# Side-chain changes in a minibinder against archaeal ribonuclease P protein component 2

The target is ribonuclease P protein component 2 from Archaea.

Target sequence: MSIAPTLRPNKRYIAFKVNIEGPIKTQEAVKTILREATGFFGENTASRFGLWLTEFDEEKKQGILSCNRKYKGEAVAALTLIGSVGGSDASFQVLGVSGTIKALKRKFLKDGSNMSAL

Starting binder sequence: SAEEELEEAIRIFDELVAEGEKDVEAYYELIGILYRYVEEFPDSQLKEASKLARKLQDVIAEIEAEQEAAASQ

The two are predicted to dock like this:
Amino acid sequence: MSIAPTLRPNKRYIAFKVNIEGPIKTQEAVKTILREATGFFGENTASRFGLWLTEFDEEKKQGILSCNRKYKGEAVAALTLIGSVGGSDASFQVLGVSGTIKALKRKFLKDGSNMSAL
Amino acid sequence: SAEEELEEAIRIFDELVAEGEKDVEAYYELIGILYRYVEEFPDSQLKEASKLARKLQDVIAEIEAEQEAAASQ
Repeated sequence: MSIAPTLRPNKRYIAFKVNIEGPIKTQEAVKTILREATGFFGENTASRFGLWLTEFDEEKKQGILSCNRKYKGEAVAALTLIGSVGGSDASFQVLGVSGTIKALKRKFLKDGSNMSAL
Repeated sequence: SAEEELEEAIRIFDELVAEGEKDVEAYYELIGILYRYVEEFPDSQLKEASKLARKLQDVIAEIEAEQEAAASQ
């Protein structure tokens, strides 16, 4: 019996934390990630990464970024290249990558954070 | 305006789905519009943009899975 194509995950989920003094809001995080990715790679190229912030915990400054499986490396690079949020120095540290949010949280975000979905 | 661009992107997405569009490039162009205007969306529209982005990613994944299955026949 062959495996149906819909059982092959075409997304990856990247867990990350933000190193920044002061607070960061979810909307700031998503806007920063998309602006910086577009600035580094160009709109057409960055859109192929399929980046979107799916969850973010403002207290722990941790989140989950979705991307197309084919562009996982580029998505990690886009996060790593970010140097500021709203004019404040910042860095995005990748904690891990998984094919499902459940596995990602279990492996890399064990404390069950209060994340806001977008 | 960014509001008009988001509303148009939603309309185009619905049309592409209704027509059964299978060229993923059409859907990636809509993602590009979201990226271009993300800085200009008010918070109330950002949630709507996130819903569209999720739908776009899901449709692209479904199309790619269907095309991979067809290539395996």

All structures and effects on binding described here are computational predictions, not measurements.

## Trial 1

Changing binder Tyr35 to Phe and Val38 to Phe, both in helix 2, ranks worse than the starting design. Tyr35 lies against target Leu34, Ala46, Ser47, Leu51 and Trp52 and hydrogen-bonds to the Leu51 backbone, while Val38 meets target Leu34. The variant cannot be placed reliably on the target. Either the missing hydroxyl or the added bulk at position 38 could be responsible.

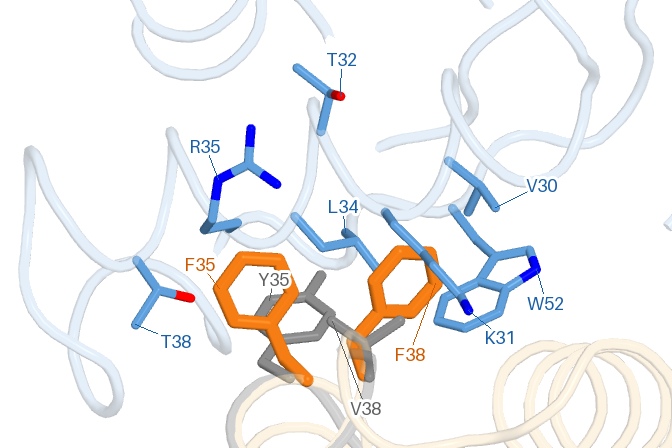
Tyr35 to Phe and Val38 to Phe, overlaid on the earlier pose, with old side chains gray, new ones orange, and target residues including Leu34 and Trp52 blue. Here and below, any dashes link polar atoms that lie close in one sampled model; the description keeps to bonds found in a majority of the models.

## Trial 2

Binder Glu39 to Leu, in helix 2, is predicted to be deleterious. The glutamate rests against target Arg35 and forms a salt bridge with it, which leucine cannot do. Loss of that charge pairing is a plausible cause, although the variant's binding mode is uncertain.

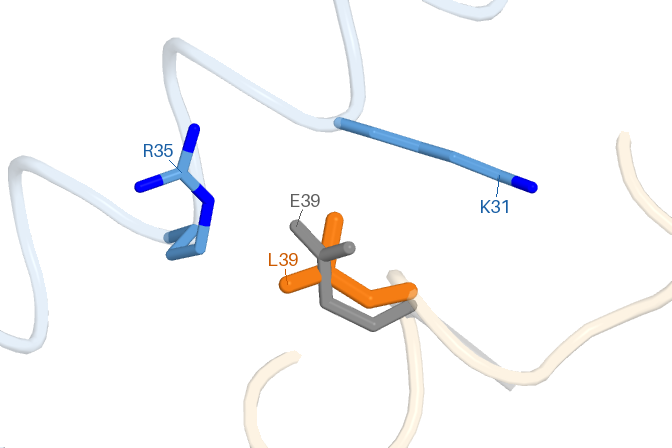
Glu39 to Leu, with target Lys31 and Arg35.

## Trial 3

Binder Ala69 to Val, in helix 3, is predicted to be neutral and is not kept. The alanine only grazes target Pro5, and valine finds no lasting contact, suggesting that this position contributes little to the interface.

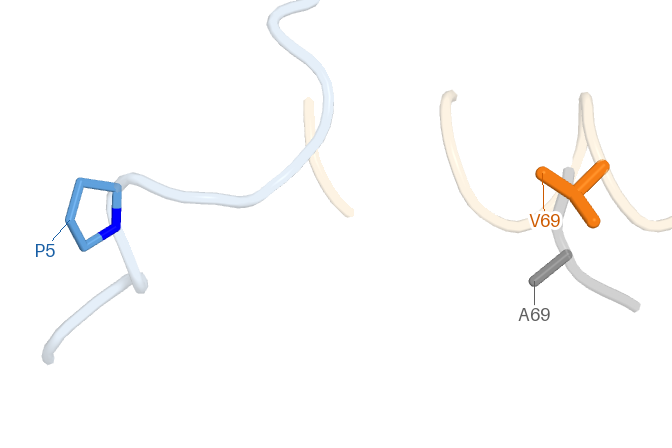
Ala69 to Val, with target Pro5.

## Trial 4

With binder Phe41 to Leu and Glu64 to Asp, the design ranks lower. Phe41, in a loop, hydrogen-bonds through its backbone to target Lys31, while Glu64 in helix 3 lightly touches target Asn10, Asn68 and Lys70. No dependable arrangement emerges for the variant, and the effects of removing the ring and shortening the acid cannot be separated.

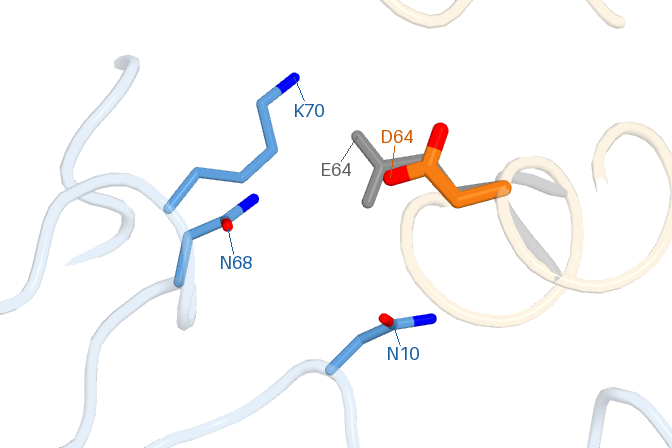
Glu64 to Asp, overlaid on the earlier pose, with target Asn10, Asn68 and Lys70.

## Trial 5

Binder Ala65 to Ile, in helix 3, leaves the ranking about the same and is not adopted. Alanine skims target Pro5, Thr6 and Asn10, whereas isoleucine settles against Asn10. A hydrocarbon side chain may gain little from covering this polar loop residue.

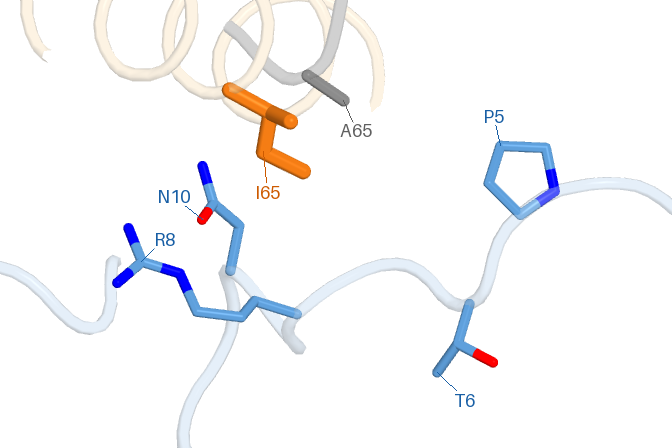
Ala65 to Ile, with target Pro5, Thr6, Arg8 and Asn10.

## Trial 6

The modelled interface deteriorates on changing binder Phe41 to Met and Glu64 to Met. The variant's placement is too uncertain to show what becomes of the backbone bond to target Lys31 or the light contacts around target Lys70. Methionine supplies neither the ring of Phe41 nor the charge of Glu64, and either loss might matter.

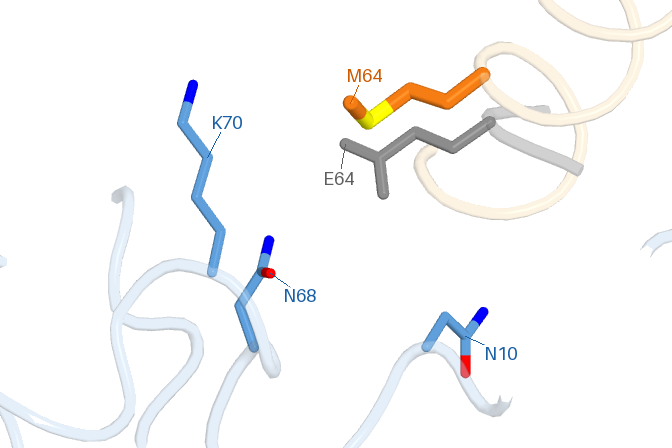
Glu64 to Met, with target Asn10, Asn68 and Lys70.

## Trial 7

Together, binder Ile33 to Leu in helix 2 and Ser50 to Asp in helix 3 are predicted to be neutral, and neither is kept. Position 33 remains in marginal contact with target Glu43. Asp50, like serine, hydrogen-bonds to target Trp52 and lies against Trp52 and Leu118, so the two small polar residues appear to serve the same role.

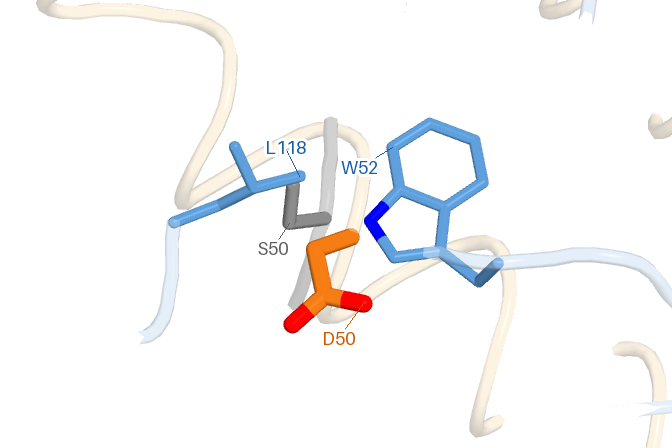
Ser50 to Asp, with target Trp52 and Leu118.

## Trial 8

Binder Glu64 to Arg, made alone, ranks worse. Glutamate sits at the fringe of target Asn10, Asn68 and Lys70, while the arginine variant has no well-defined placement. A positive charge near Lys70 may be unfavorable. Position 64 can thus matter on its own, although this does not apportion the losses in trials 4 and 6.

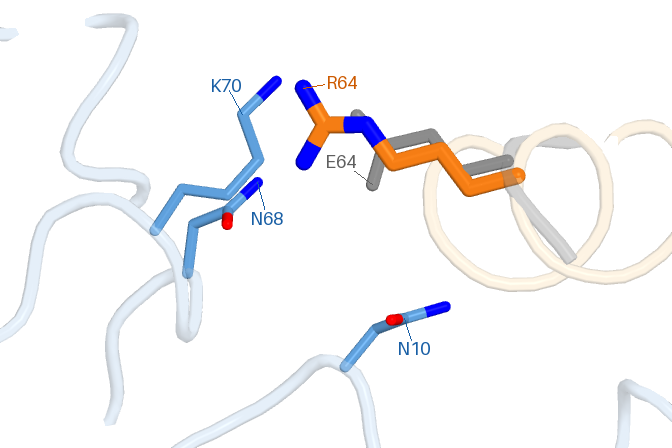
Glu64 to Arg, overlaid on the earlier pose, with target Asn10, Asn68 and Lys70.

## Trial 9

With binder Arg54 to Phe, in helix 3, predicted affinity rises sharply. Arginine makes only glancing contact with target Lys11 and Leu118, whereas phenylalanine lies against the target strand residues Trp52 and Thr54. Binder Leu34 also gains contact with Trp52. The ring probably helps bury the tryptophan's broad nonpolar surface, which the flexible, charged arginine does not engage. This variant becomes the best design so far.

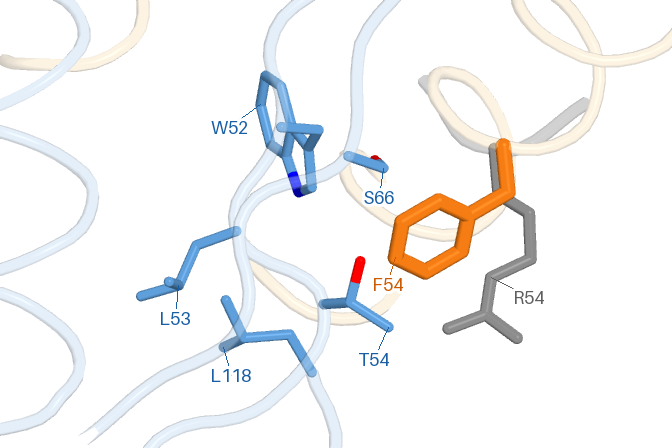
Arg54 to Phe, with target Trp52, Leu53, Thr54, Ser66 and Leu118.

## Trial 10

Binder Tyr28 to Phe, in helix 2, ranks higher and is carried forward. Tyrosine contacts target Ser47 and Arg48 and hydrogen-bonds to target Asn68, while phenylalanine retains only the packing against Arg48. The contacts alone do not explain the gain. One possibility is that the hydroxyl's bond does not repay the cost of removing it from water.

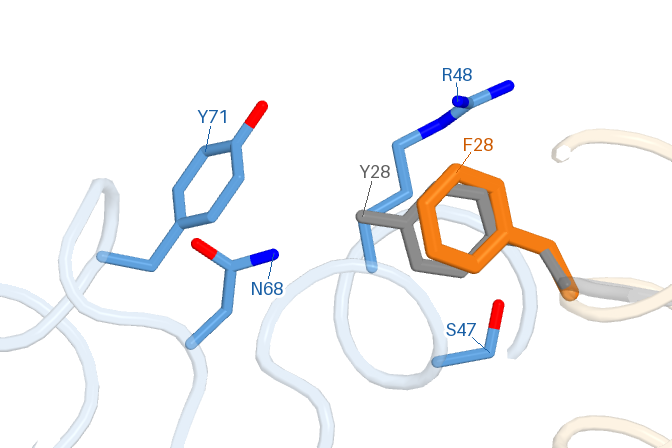
Tyr28 to Phe, with target Ser47, Arg48, Asn68 and Tyr71.

## Trial 11

The modelled interface improves with binder Ile31 to Met and Ser44 to Glu, and both join the best design so far. Position 31, in helix 2, rests on target Ser47 before and after, while position 44, in helix 3, has no persistent target contact in either form. Flexible methionine might fit the surface better, or glutamate might stabilize the helix, but the contacts reveal no cause and neither change can be credited alone.

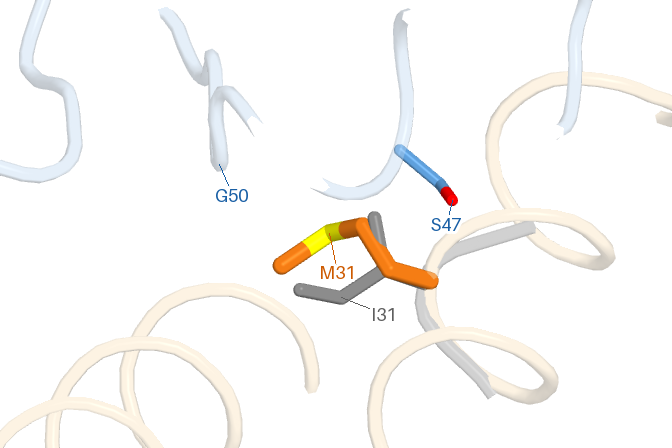
Ile31 to Met, with target Ser47 and Gly50.

## Trial 12

Predicted affinity falls on changing binder Phe54 to Asn. Packing against target Trp52 and Thr54 disappears, and the smaller, polar asparagine finds no stable partner on the target. This supports the inference that the ring's nonpolar contact underlies the gain in trial 9.

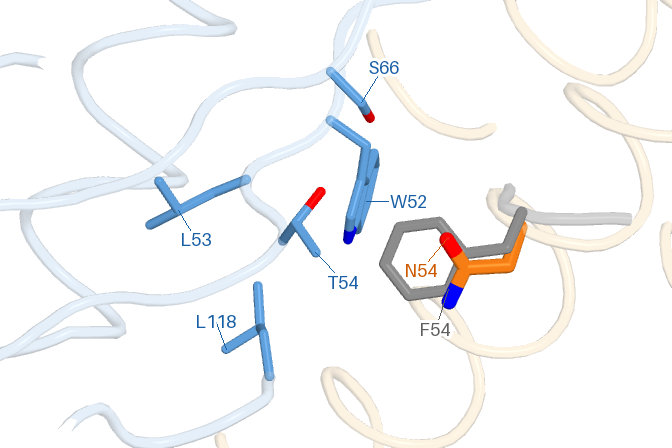
Phe54 to Asn, with target residues including Trp52 and Thr54.

## Trial 13

Binder Tyr35 to Ala ranks far lower than the best design so far. Tyrosine spans target Leu34, Ala46, Ser47 and Trp52 and bonds to the Leu51 backbone, whereas alanine only brushes target Leu34 and Thr38. Elsewhere, binder Val38 gains contact with target Lys31, and binder Leu46 loses contact with target Val30. A methyl group probably leaves the tyrosine's site largely unfilled.

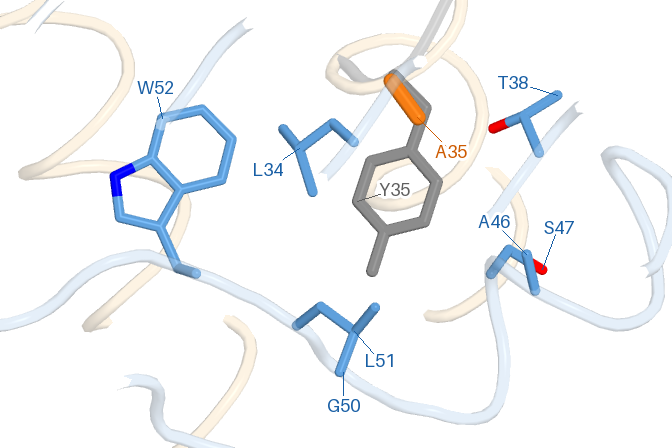
Tyr35 to Ala, with target residues including Leu34, Thr38, Leu51 and Trp52.

## Trial 14

Binder Ala49 to Leu, in helix 3, is predicted to be deleterious. Both side chains contact target Trp52. In the variant, binder Asp43 gains a salt bridge with target Lys31, but binder Glu39 loses its packing against target Arg35. These shifts suggest that extra bulk beside the tryptophan alters how the helices sit.

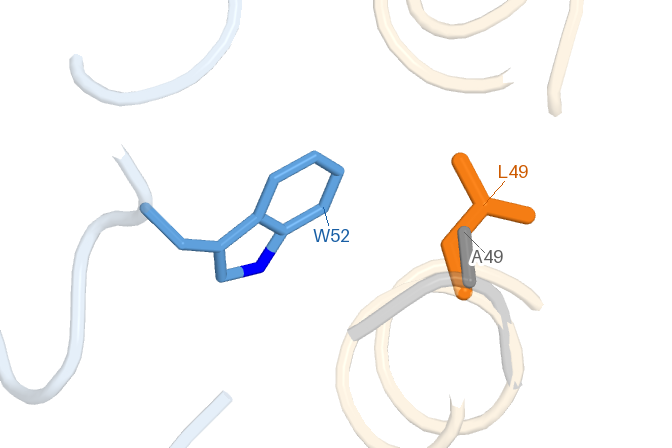
Ala49 to Leu, with target Trp52.

## Trial 15

With binder Tyr35 to Asn, the modelled interface deteriorates greatly. Asparagine makes only faint contact with target Leu34, Thr38, Ala46, Ser47 and Trp52, and the bond to the Leu51 backbone is lost. Binder Val38 again meets target Lys31. Hydrogen-bonding capacity appears insufficient without the reach and surface of the ring.

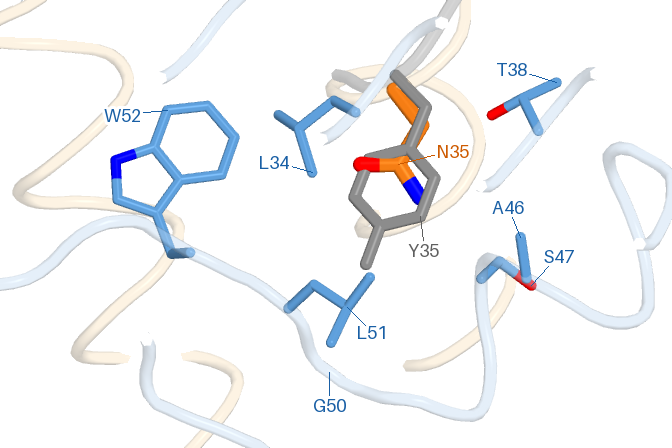
Tyr35 to Asn, with target residues including Leu34, Ala46, Ser47, Leu51 and Trp52.

## Trial 16

Binder Phe28 to Tyr, which restores the starting residue, ranks worse. Either ring lies against target Arg48, and the earlier hydrogen bond to target Asn68 does not return. The contacts offer no clear cause, but the result agrees with trial 10 in favoring a ring without the hydroxyl.

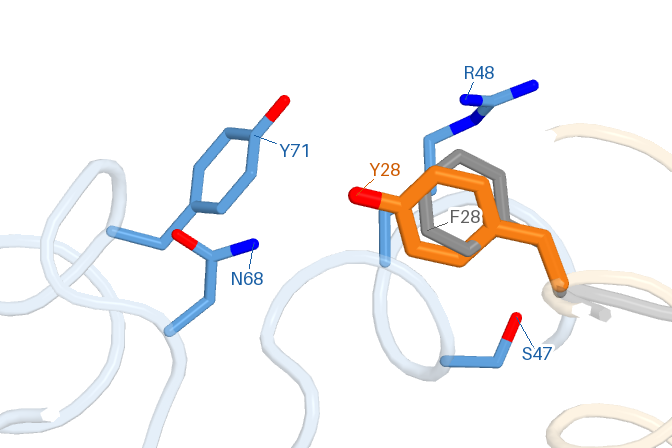
Phe28 to Tyr, with target Ser47, Arg48, Asn68 and Tyr71.

## Trial 17

The ranking is essentially unchanged by binder Ala65 to Ser, so alanine stays. It lightly touches target Arg8 and Asn10, while serine grazes only Asn10. Together with the neutral isoleucine of trial 5, this suggests a peripheral position tolerant of both size and polarity.

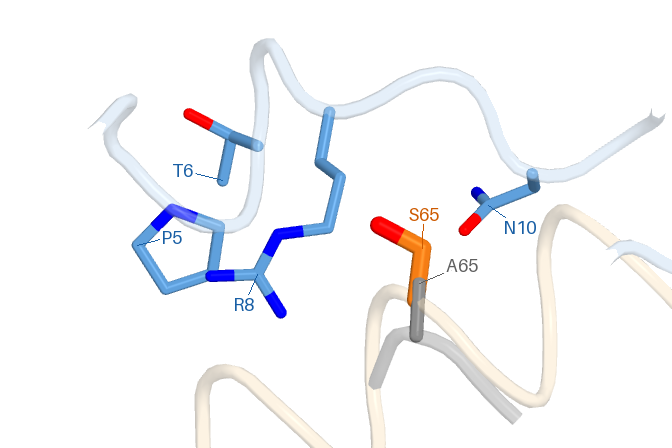
Ala65 to Ser, with target Pro5, Thr6, Arg8 and Asn10.

## Trial 18

Predicted affinity falls steeply with binder Glu39 to Phe. The ring lies against target Lys31 and Arg35, but the salt bridge to Arg35 is gone. As with leucine in trial 2, a nonpolar side chain seems a poor substitute for an acid facing this positively charged stretch of target helix.

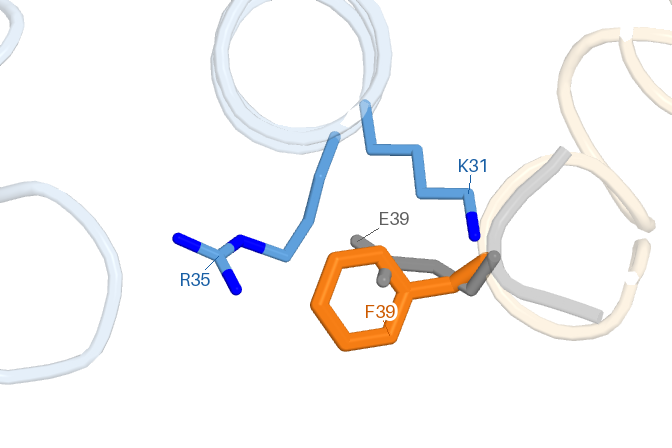
Glu39 to Phe, with target Lys31 and Arg35.

## Trial 19

Binder Gly32 to Glu, in helix 2, is predicted to be neutral and is not retained. Glycine scarcely reaches target Glu43 and Ser47. Glutamate contacts target Glu43 and Asn44 and hydrogen-bonds to Asn44, but brings its negative charge close to that of Glu43. Repulsion may cancel the benefit of the new contacts.

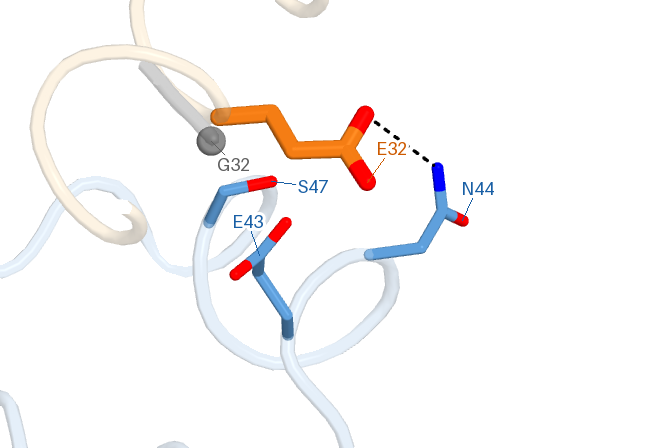
Gly32 to Glu, with target Glu43, Asn44 and Ser47.

## The best design and what the predictions favor

The best design overall comes from trial 11. It carries Tyr28 to Phe, Ile31 to Met, Ser44 to Glu and Arg54 to Phe, ranks far better than the start, and has a confidently predicted interface.

Final binder sequence: SAEEELEEAIRIFDELVAEGEKDVEAYFELMGILYRYVEEFPDEQLKEASKLAFKLQDVIAEIEAEQEAAASQ

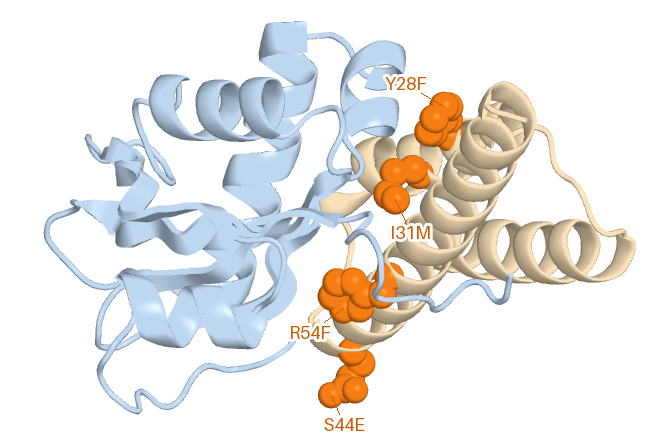
The whole final complex, with the target pale blue, the binder pale orange, and side chains that differ from the start as orange spheres.

The predictions favor a binder that surrounds target Trp52 using helices 2 and 3. Binder Tyr35 provides broad packing and a hydrogen bond to the target Leu51 backbone, while binder Phe54 covers target Trp52 and Thr54. Binder Leu34, Ala49, Ser50 and Ala53 complete this patch, with alanine preferred to leucine at position 49. Beside target Arg48, binder position 28 does better with phenylalanine than tyrosine. Binder Met31 and Glu44 are supported only as a pair.

Around this core, the modelled interface pairs opposite charges. The clearest preference is for binder Glu39 opposite target Arg35. Binder Glu64, which forms a salt bridge with target Lys70 in the final model, is favored over arginine. Binder Glu25, Arg36, Asp58 and Glu68 pair with target Arg48, Glu43, Lys11 and Arg69, respectively, although their contributions are untested.

On the binder, the predictions disfavor small side chains at position 35, asparagine or arginine at 54, added bulk at 49, nonpolar residues at 39 and charge reversal at 64. The changes tried at 32, 65 and 69 bring no gain. Above all, they favor aromatic packing around target Trp52 with the neighboring charge pairs preserved.